Q: The target is an FCD domain-containing protein from Actinomycetes.

Target sequence: MGAEENDRDFSPMLYDVMRELATQLSGRYVEWMDQASSASDEAHWRAEHFRVMREARAVDPDSRSAIEEHTAKIRAELADMPLHAPVLT

Starting minibinder: MIYEVLELYIREYNINGRKFVYADAIVEEDGKEKEYEFAILAKDKDDKGKYKVLVQNLDTDEERYYDEVSVKGVDTKEEVIELIKKVLS

Predicted complex (target, then binder):
Amino acid sequence: MGAEENDRDFSPMLYDVMRELATQLSGRYVEWMDQASSASDEAHWRAEHFRVMREARAVDPDSRSAIEEHTAKIRAELADMPLHAPVLT
Amino acid sequence: MIYEVLELYIREYNINGRKFVYADAIVEEDGKEKEYEFAILAKDKDDKGKYKVLVQNLDTDEERYYDEVSVKGVDTKEEVIELIKKVLS
């Protein structure tokens, strides 16, 4: 009777919140493409956009714990982002 | 032409004062249904009809990037469909 049963019986809005956060994070990387000073940095931030969206699509929509874990990862990544794109090259 | 937009899901966001539109579309292309994901960022804070567009074909994982797409806007489904048709053409 533990977390596995609670893992299935939860609001469908939880998945939608995770996907909205992922979209916001991916948008920050598209904005960072604008700020990039080199084609290499721009390509890096473009790849990060696609990574964020791919990872969100891979989360099991029927697993509360997977959704919550991924939401926490997105929130941490957003919290660590500086206002301006770091220079990588 | 070769394709029609059969289904369209849109979410709108504001990223540091810039309009950002997520769209997930089912498109009939060459007689087959294909799913595409679009990230559309206004190039200017005062949306002037010029957008950066990132596209992923979810059936093949192909990624495309357009540095500037000029359309009237992306405020309605019809306007987003116009942009989609322009980038897929």
């Amino acid at each position: 009777m533990g977390a596995e049963e609670n893992d299935r019986d939860f609001s469908p809005m939880l998945y939608d919140v995770m996907r909205e956060l992922a979209t916001q994070l991916s948008g920050r990387y598209v904005e960072w493409m604008d700020q990039a000073s080199s084609a290499s940095d721009e390509a890096h931030w473009r790849a990060e956009h696609f990574r964020v969206m791919r990872e969100a699509r891979a989360v099991d929509p029927d697993s509360r714990s997977a959704i919550e874990e991924h939401t926490a990862k997105i929130r941490a990544e957003l919290a660590d982002m500086p206002l301006h794109a770091p220079v990588l090259t | 032409m070769i394709y029609e937009v059969l289904e369209l899901y849109i979410r709108e966001y504001n990223i540091n004062g810039r309009k950002f539109v997520y769209a997930d579309a089912i498109v009939e292309e060459d007689g087959k249904e294909k799913e595409y994901e679009f990230a559309i960022l206004a190039k200017d804070k005062d949306d002037k009809g010029k957008y950066k567009v990132l596209v992923q074909n979810l059936d093949t994982d192909e990624e495309r990037y357009y540095d500037e797409v000029s359309v009237k806007g992306v405020d309605t489904k019809e306007e987003v469909i116009e942009l989609i048709k322009k980038v897929l053409s």

A: All structures and binding effects here are computed predictions, not measurements.

Q: What does K52L do in binder strand 4?

A: K52 forms a salt bridge with target D34. The swap is predicted to impair binding greatly. Leucine finds no steady partner and the binder shifts, suggesting that the charge pair helps position it.

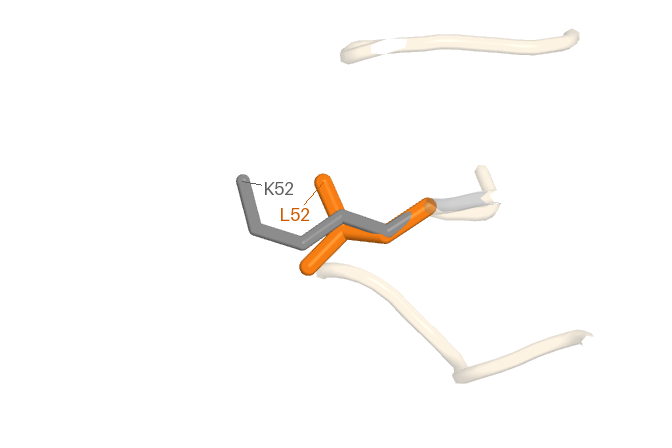
K52L, with the old binder overlaid on the new pose: old side chain gray, new orange, and no target residue (otherwise blue) close enough to draw. Throughout, dashed lines are the polar contacts of just the one model drawn; the text follows the consensus of the predictions, so the two can differ.

Q: And Y13K, in strand 1?

A: Y13 rests against target T23 and Q24. This variant is expected to be a much weaker binder. Lysine pairs with target D34, perhaps pulling the binder out of place, and binder I15 and N16 lose target E31.

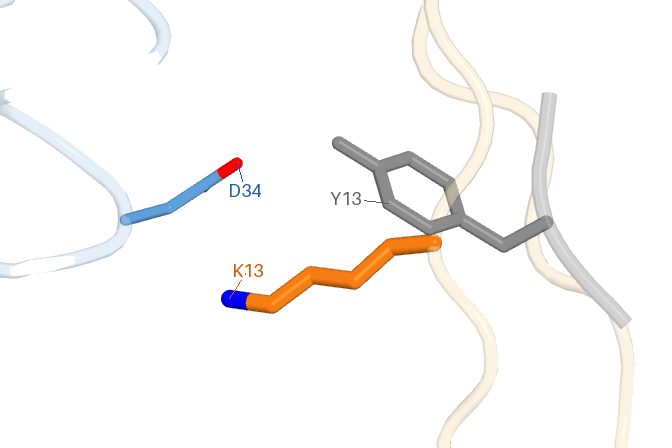
Y13K with target D34, the old binder overlaid on the new pose.

Q: What about L54F+Y65E, in strands 4 and 5?

A: L54 nestles among target V30, M33, R46, H49 and F50; Y65 touches M33 and R46 and hydrogen-bonds to E42. The pair is predicted to be strongly deleterious. Phenylalanine keeps only M33 and R46, while glutamate pairs with R46 but sits near E42. Poor fit, repulsion or both could be responsible.

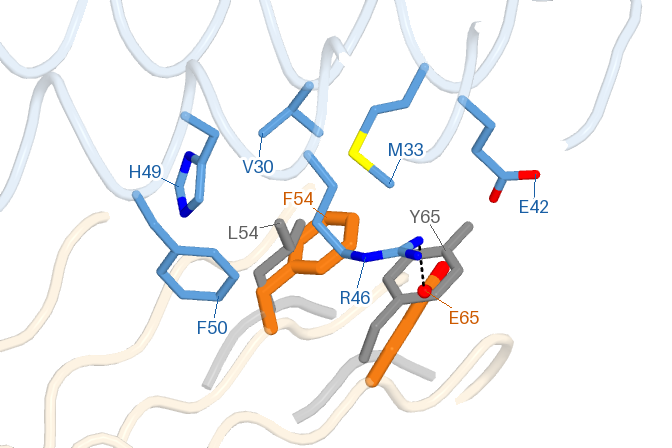
L54F+Y65E with target V30, M33, E42, R46, H49 and F50.

Q: How does L54Y+V55L fare in strand 4?

A: L54 fills that largely hydrophobic patch, whereas V55 only grazes target F50. Much weaker binding is expected. Tyrosine retains just F50 and L55 stays peripheral, so the ring may fit poorly.

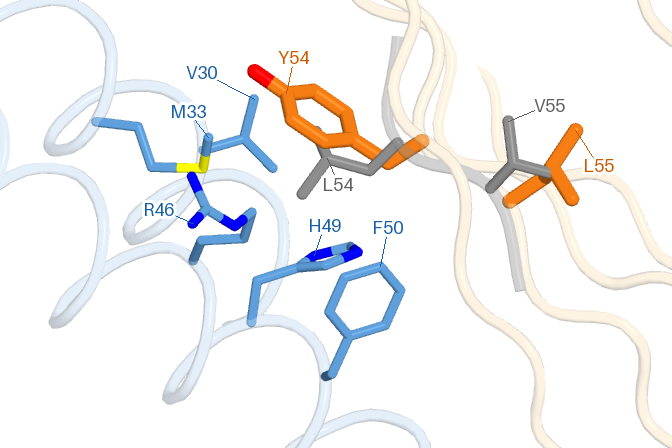
L54Y+V55L with target V30, M33, R46, H49 and F50.

Q: What happens with E37F, in strand 3?

A: E37 forms salt bridges with target R19 and R57. The swap is predicted to impair binding severely. Phenylalanine reaches target M53, which apparently cannot compensate for the lost charge pairing.

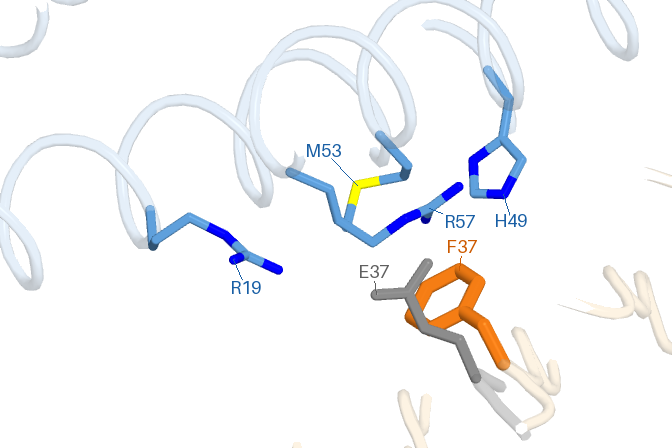
E37F with target R19, H49, M53 and R57.

Q: And E37K?

A: Replacing the same arginine-paired glutamate is predicted to be highly deleterious. Lysine also touches target M53 but brings positive charge near R19. Both results suggest this spot needs an acid.

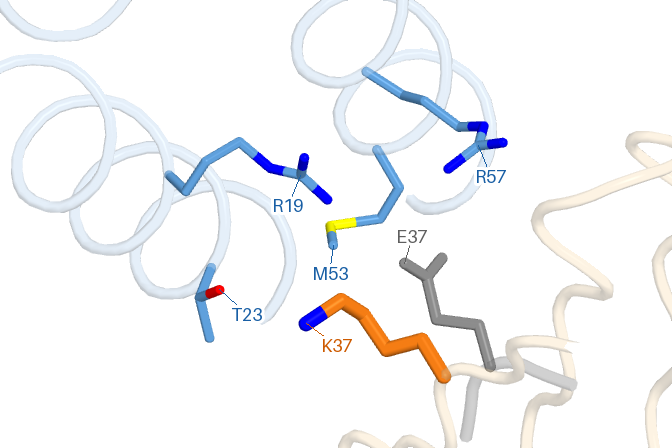
E37K with target R19, T23, M53 and R57.

Q: What about F20N+K43N?

A: F20, in strand 2, lies against target T23 and G27; loop residue K43 has no steady partner. The variant is expected to be a weaker binder, so the starting design remains the current lead. Neither asparagine makes lasting contact, and losing the ring's cover over the target helix probably matters.

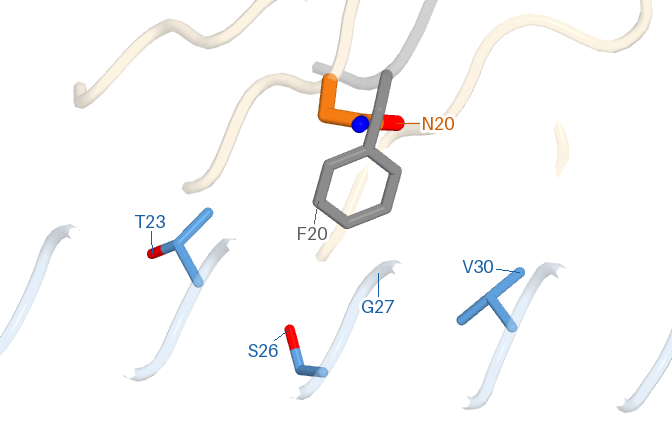
F20N with target T23, S26, G27 and V30.

Q: What does the loop swap L58Q do?

A: L58 leans on target R57. The swap is predicted to improve binding, and this variant becomes the current lead. Glutamine keeps that contact, while binder R18 and L41 gain target E31 and binder F20 gains target V30. A subtle repositioning may help; the local contact alone offers no explanation.

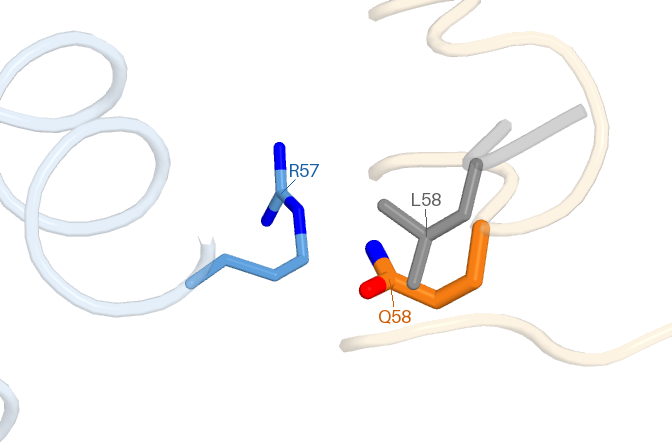
L58Q with target R57.

Q: And Y13W+R64W, in strands 1 and 5?

A: Y13 now hydrogen-bonds to target E20 besides touching T23 and Q24; R64 only brushes target F50. Together the swaps are predicted to impair binding greatly. W13 loses E20, W64 remains marginal, and binder E37 loses its bridge to target R57. The added bulk may unsettle the interface.

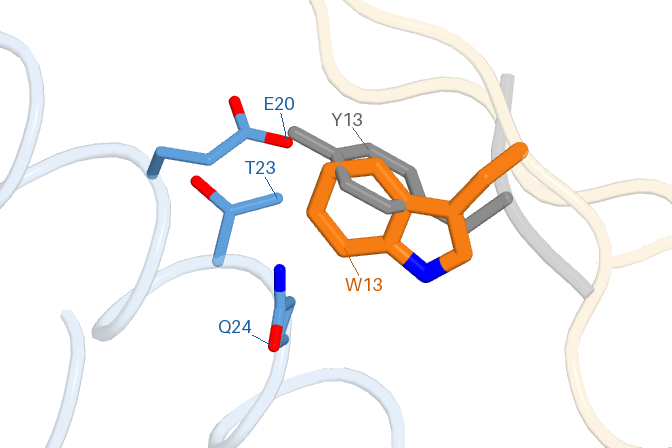
Y13W with target E20, T23 and Q24.

Q: How about Y22F+A39E, in strands 2 and 3?

A: Y22 contacts target T23 and M53, and A39 scarcely reaches target V30 and H49. The combination is predicted to be deleterious. The binder sits differently, with F22 on target M53 and R57, and E39 on target F50 and R54. The new salt bridge to R54 may favor that rearrangement.

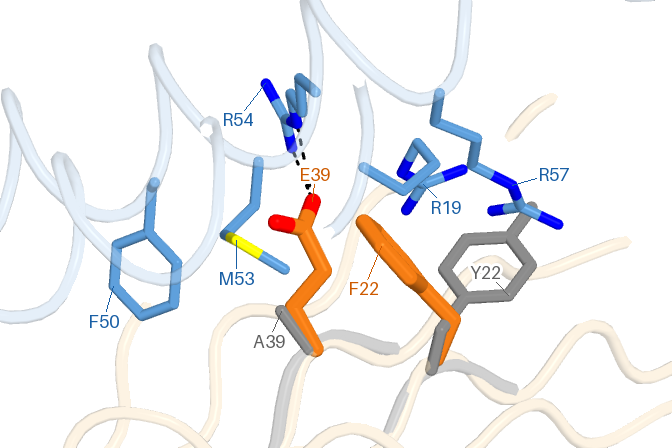
Y22F+A39E with target R19, F50, M53, R54 and R57, the old binder overlaid on the new pose.

Q: What comes of A39G+Y65V?

A: A39 makes little contact, while Y65 engages target M33, E42 and R46. A weaker binder is expected. Glycine has no steady contact, and valine keeps M33 and R46 but loses the E42 hydrogen bond. That loss or a more flexible strand could explain it.

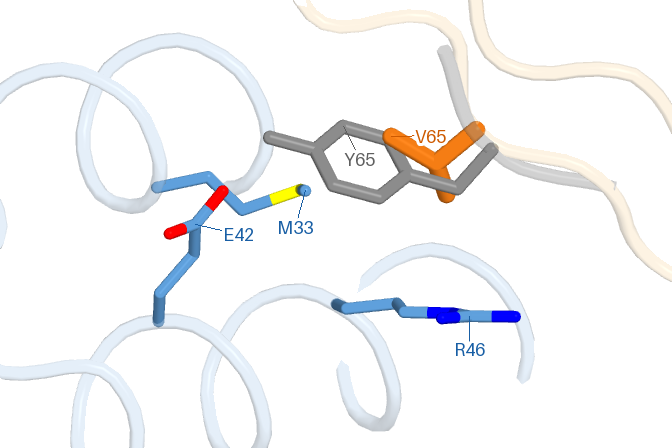
Y65V with target M33, E42 and R46.

Q: And F20Y+Q56I?

A: In the current lead, F20 covers target G27 and V30, and Q56, in strand 4, hydrogen-bonds to target R57. These swaps are predicted to be strongly deleterious. Tyrosine touches target T23 and G27 and hydrogen-bonds to S26; isoleucine meets target F50 but cannot bond to R57. That missing bond may matter, though neither swap is isolated.

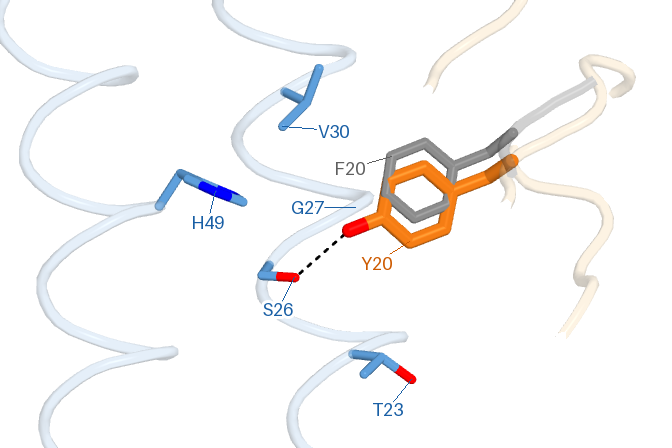
F20Y with target T23, S26, G27, V30 and H49.

Q: What about Y13A+Q58V?

A: Y13 contacts target E20, T23 and Q24, and Q58 rests on target R57. The pair is predicted to be beneficial and is carried forward in the current lead. Alanine only skims T23 and Q24, and valine keeps R57. Binder R11 gains target D16 and R19, and binder I15 gains Q24. A smaller residue 13 may let its neighbors settle in, but either swap could be responsible.

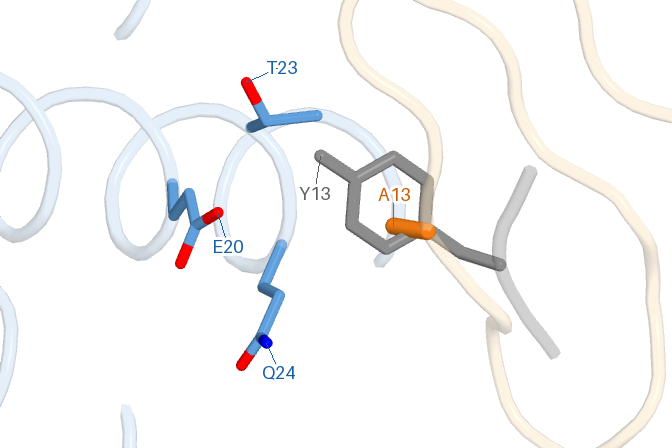
Y13A with target E20, T23 and Q24.

Q: How does L54K+Q56V fare?

A: L54 occupies the patch around target V30 and M33; Q56 touches target F50 and bonds to R57. This is expected to be a far weaker binder. No reliable placement emerges, so the new contacts are unknown, though burying lysine's charge would plausibly be costly.

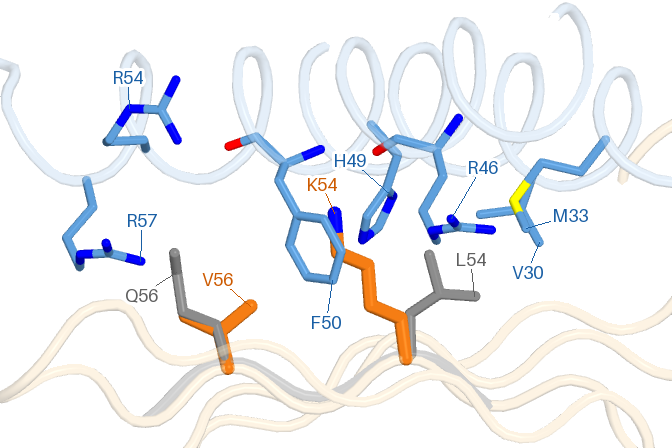
L54K+Q56V overlaid on the earlier pose, with target V30, M33, R46, H49, F50, R54 and R57.

Q: And Y9H+K52Y?

A: Y9, in strand 1, grazes target D16; K52 touches target V30 and pairs with D34. The swaps are predicted to impair binding sharply. Histidine has no steady partner, and tyrosine moves to target R46. As with K52L, losing the D34 bridge is a likely cause.

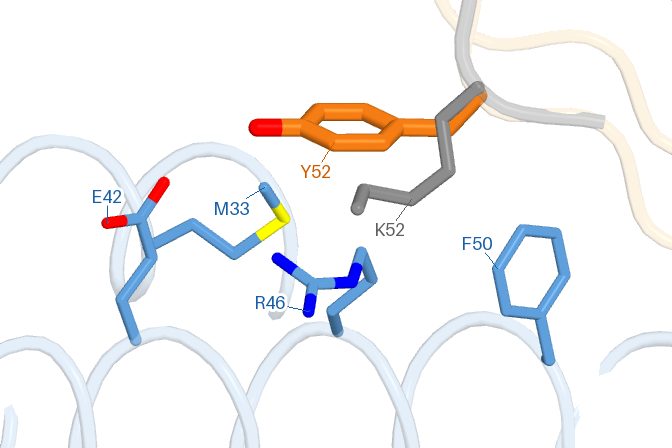
K52Y with target M33, E42, R46 and F50, the old binder overlaid on the new pose.

Q: What does I15L do in strand 1?

A: I15 fits against target Q24, G27, R28 and E31. The swap is predicted to be highly deleterious. Leucine keeps only G27 and E31, suggesting that isoleucine's branching matters as well as its hydrophobicity.

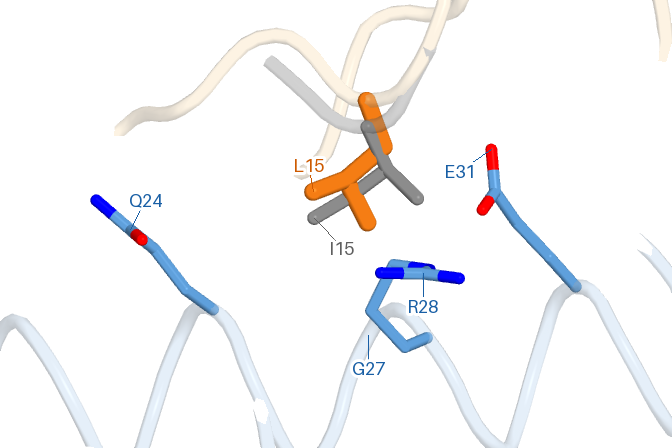
I15L with target Q24, G27, R28 and E31.

Q: And I15M+Y65F?

A: I15 has those same partners, and Y65 lies on target M33 and R46 while bonding to E42. A much weaker binder is expected. Methionine misses target R28, and phenylalanine keeps the packing but lacks the hydroxyl for E42. Either loss could contribute.

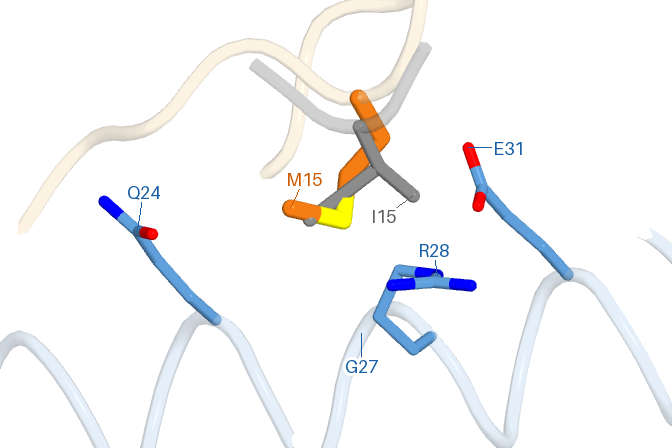
I15M with target Q24, G27, R28 and E31.

Q: What about L54Y+R64Q?

A: L54 spans its usual patch, and R64 hardly reaches target F50. This pair is predicted to impair binding greatly. Tyrosine holds only target V30 and M33, and glutamine has no steady contact. Again, a ring seems to fit less well than leucine.

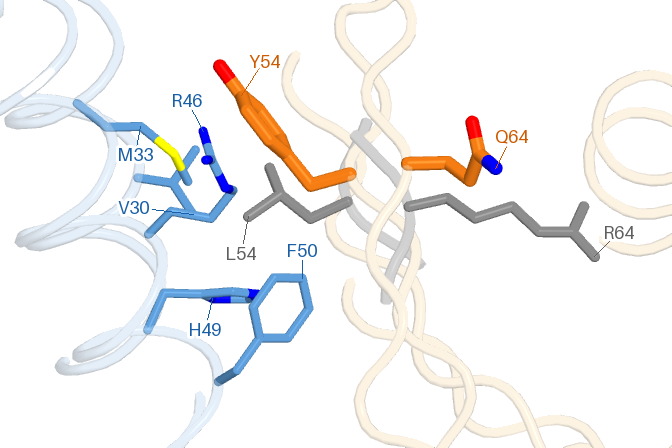
L54Y+R64Q with target V30, M33, R46, H49 and F50.

Q: And R18H+E63D, in strands 2 and 5?

A: R18 pairs with target D34, and E63 lies against target F50. The variant is predicted to be deleterious. Histidine instead hydrogen-bonds to target E31, aspartate keeps F50, and binder R11 loses target D16 and R19. The lost salt bridges may account for it.

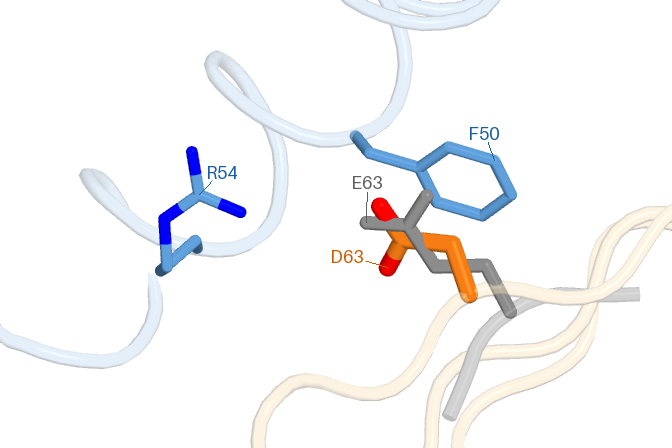
E63D with target F50 and R54.

Q: Which design is best overall?

A: The one carrying Y13A+L58V relative to the start, which is expected to be a much stronger binder than the original.

Its sequence: MIYEVLELYIREANINGRKFVYADAIVEEDGKEKEYEFAILAKDKDDKGKYKVLVQNVDTDEERYYDEVSVKGVDTKEEVIELIKKVLS

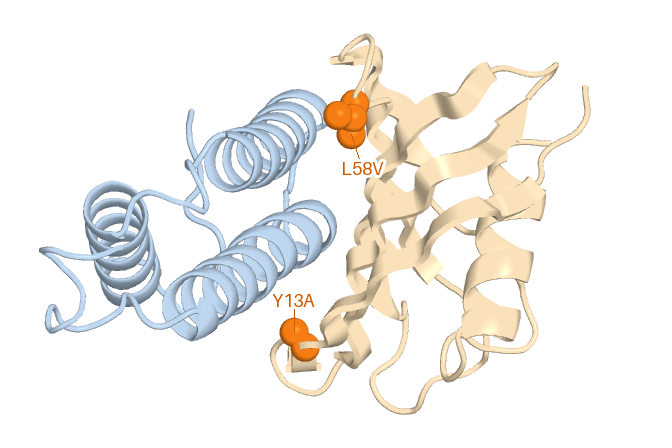
The final complex, target pale blue and binder pale orange, with side chains that differ from the start as orange spheres.

Q: What does this target want from a binder?

A: The predictions favor closely fitting nonpolar side chains against the target's helices: isoleucine at binder position 15 and, judging from combined swaps, leucine at 54 and phenylalanine at 20. Around these they favor complementary charges, with binder E37 facing target R19 and R57, and binder K52 and probably R18 facing target D34. Hydrogen bonds from binder Q56 and Y65 to target R57 and E42, respectively, also appear worth keeping. Alanine at 13 and valine at 58 are favored as a pair.

The predictions disfavor removing the binder's charges at 37 or 52, reshaping residue 15, or placing lysine at 13. Variants with a ring or a charge at 54, or tryptophan at 13, also fare poorly, although each includes another swap.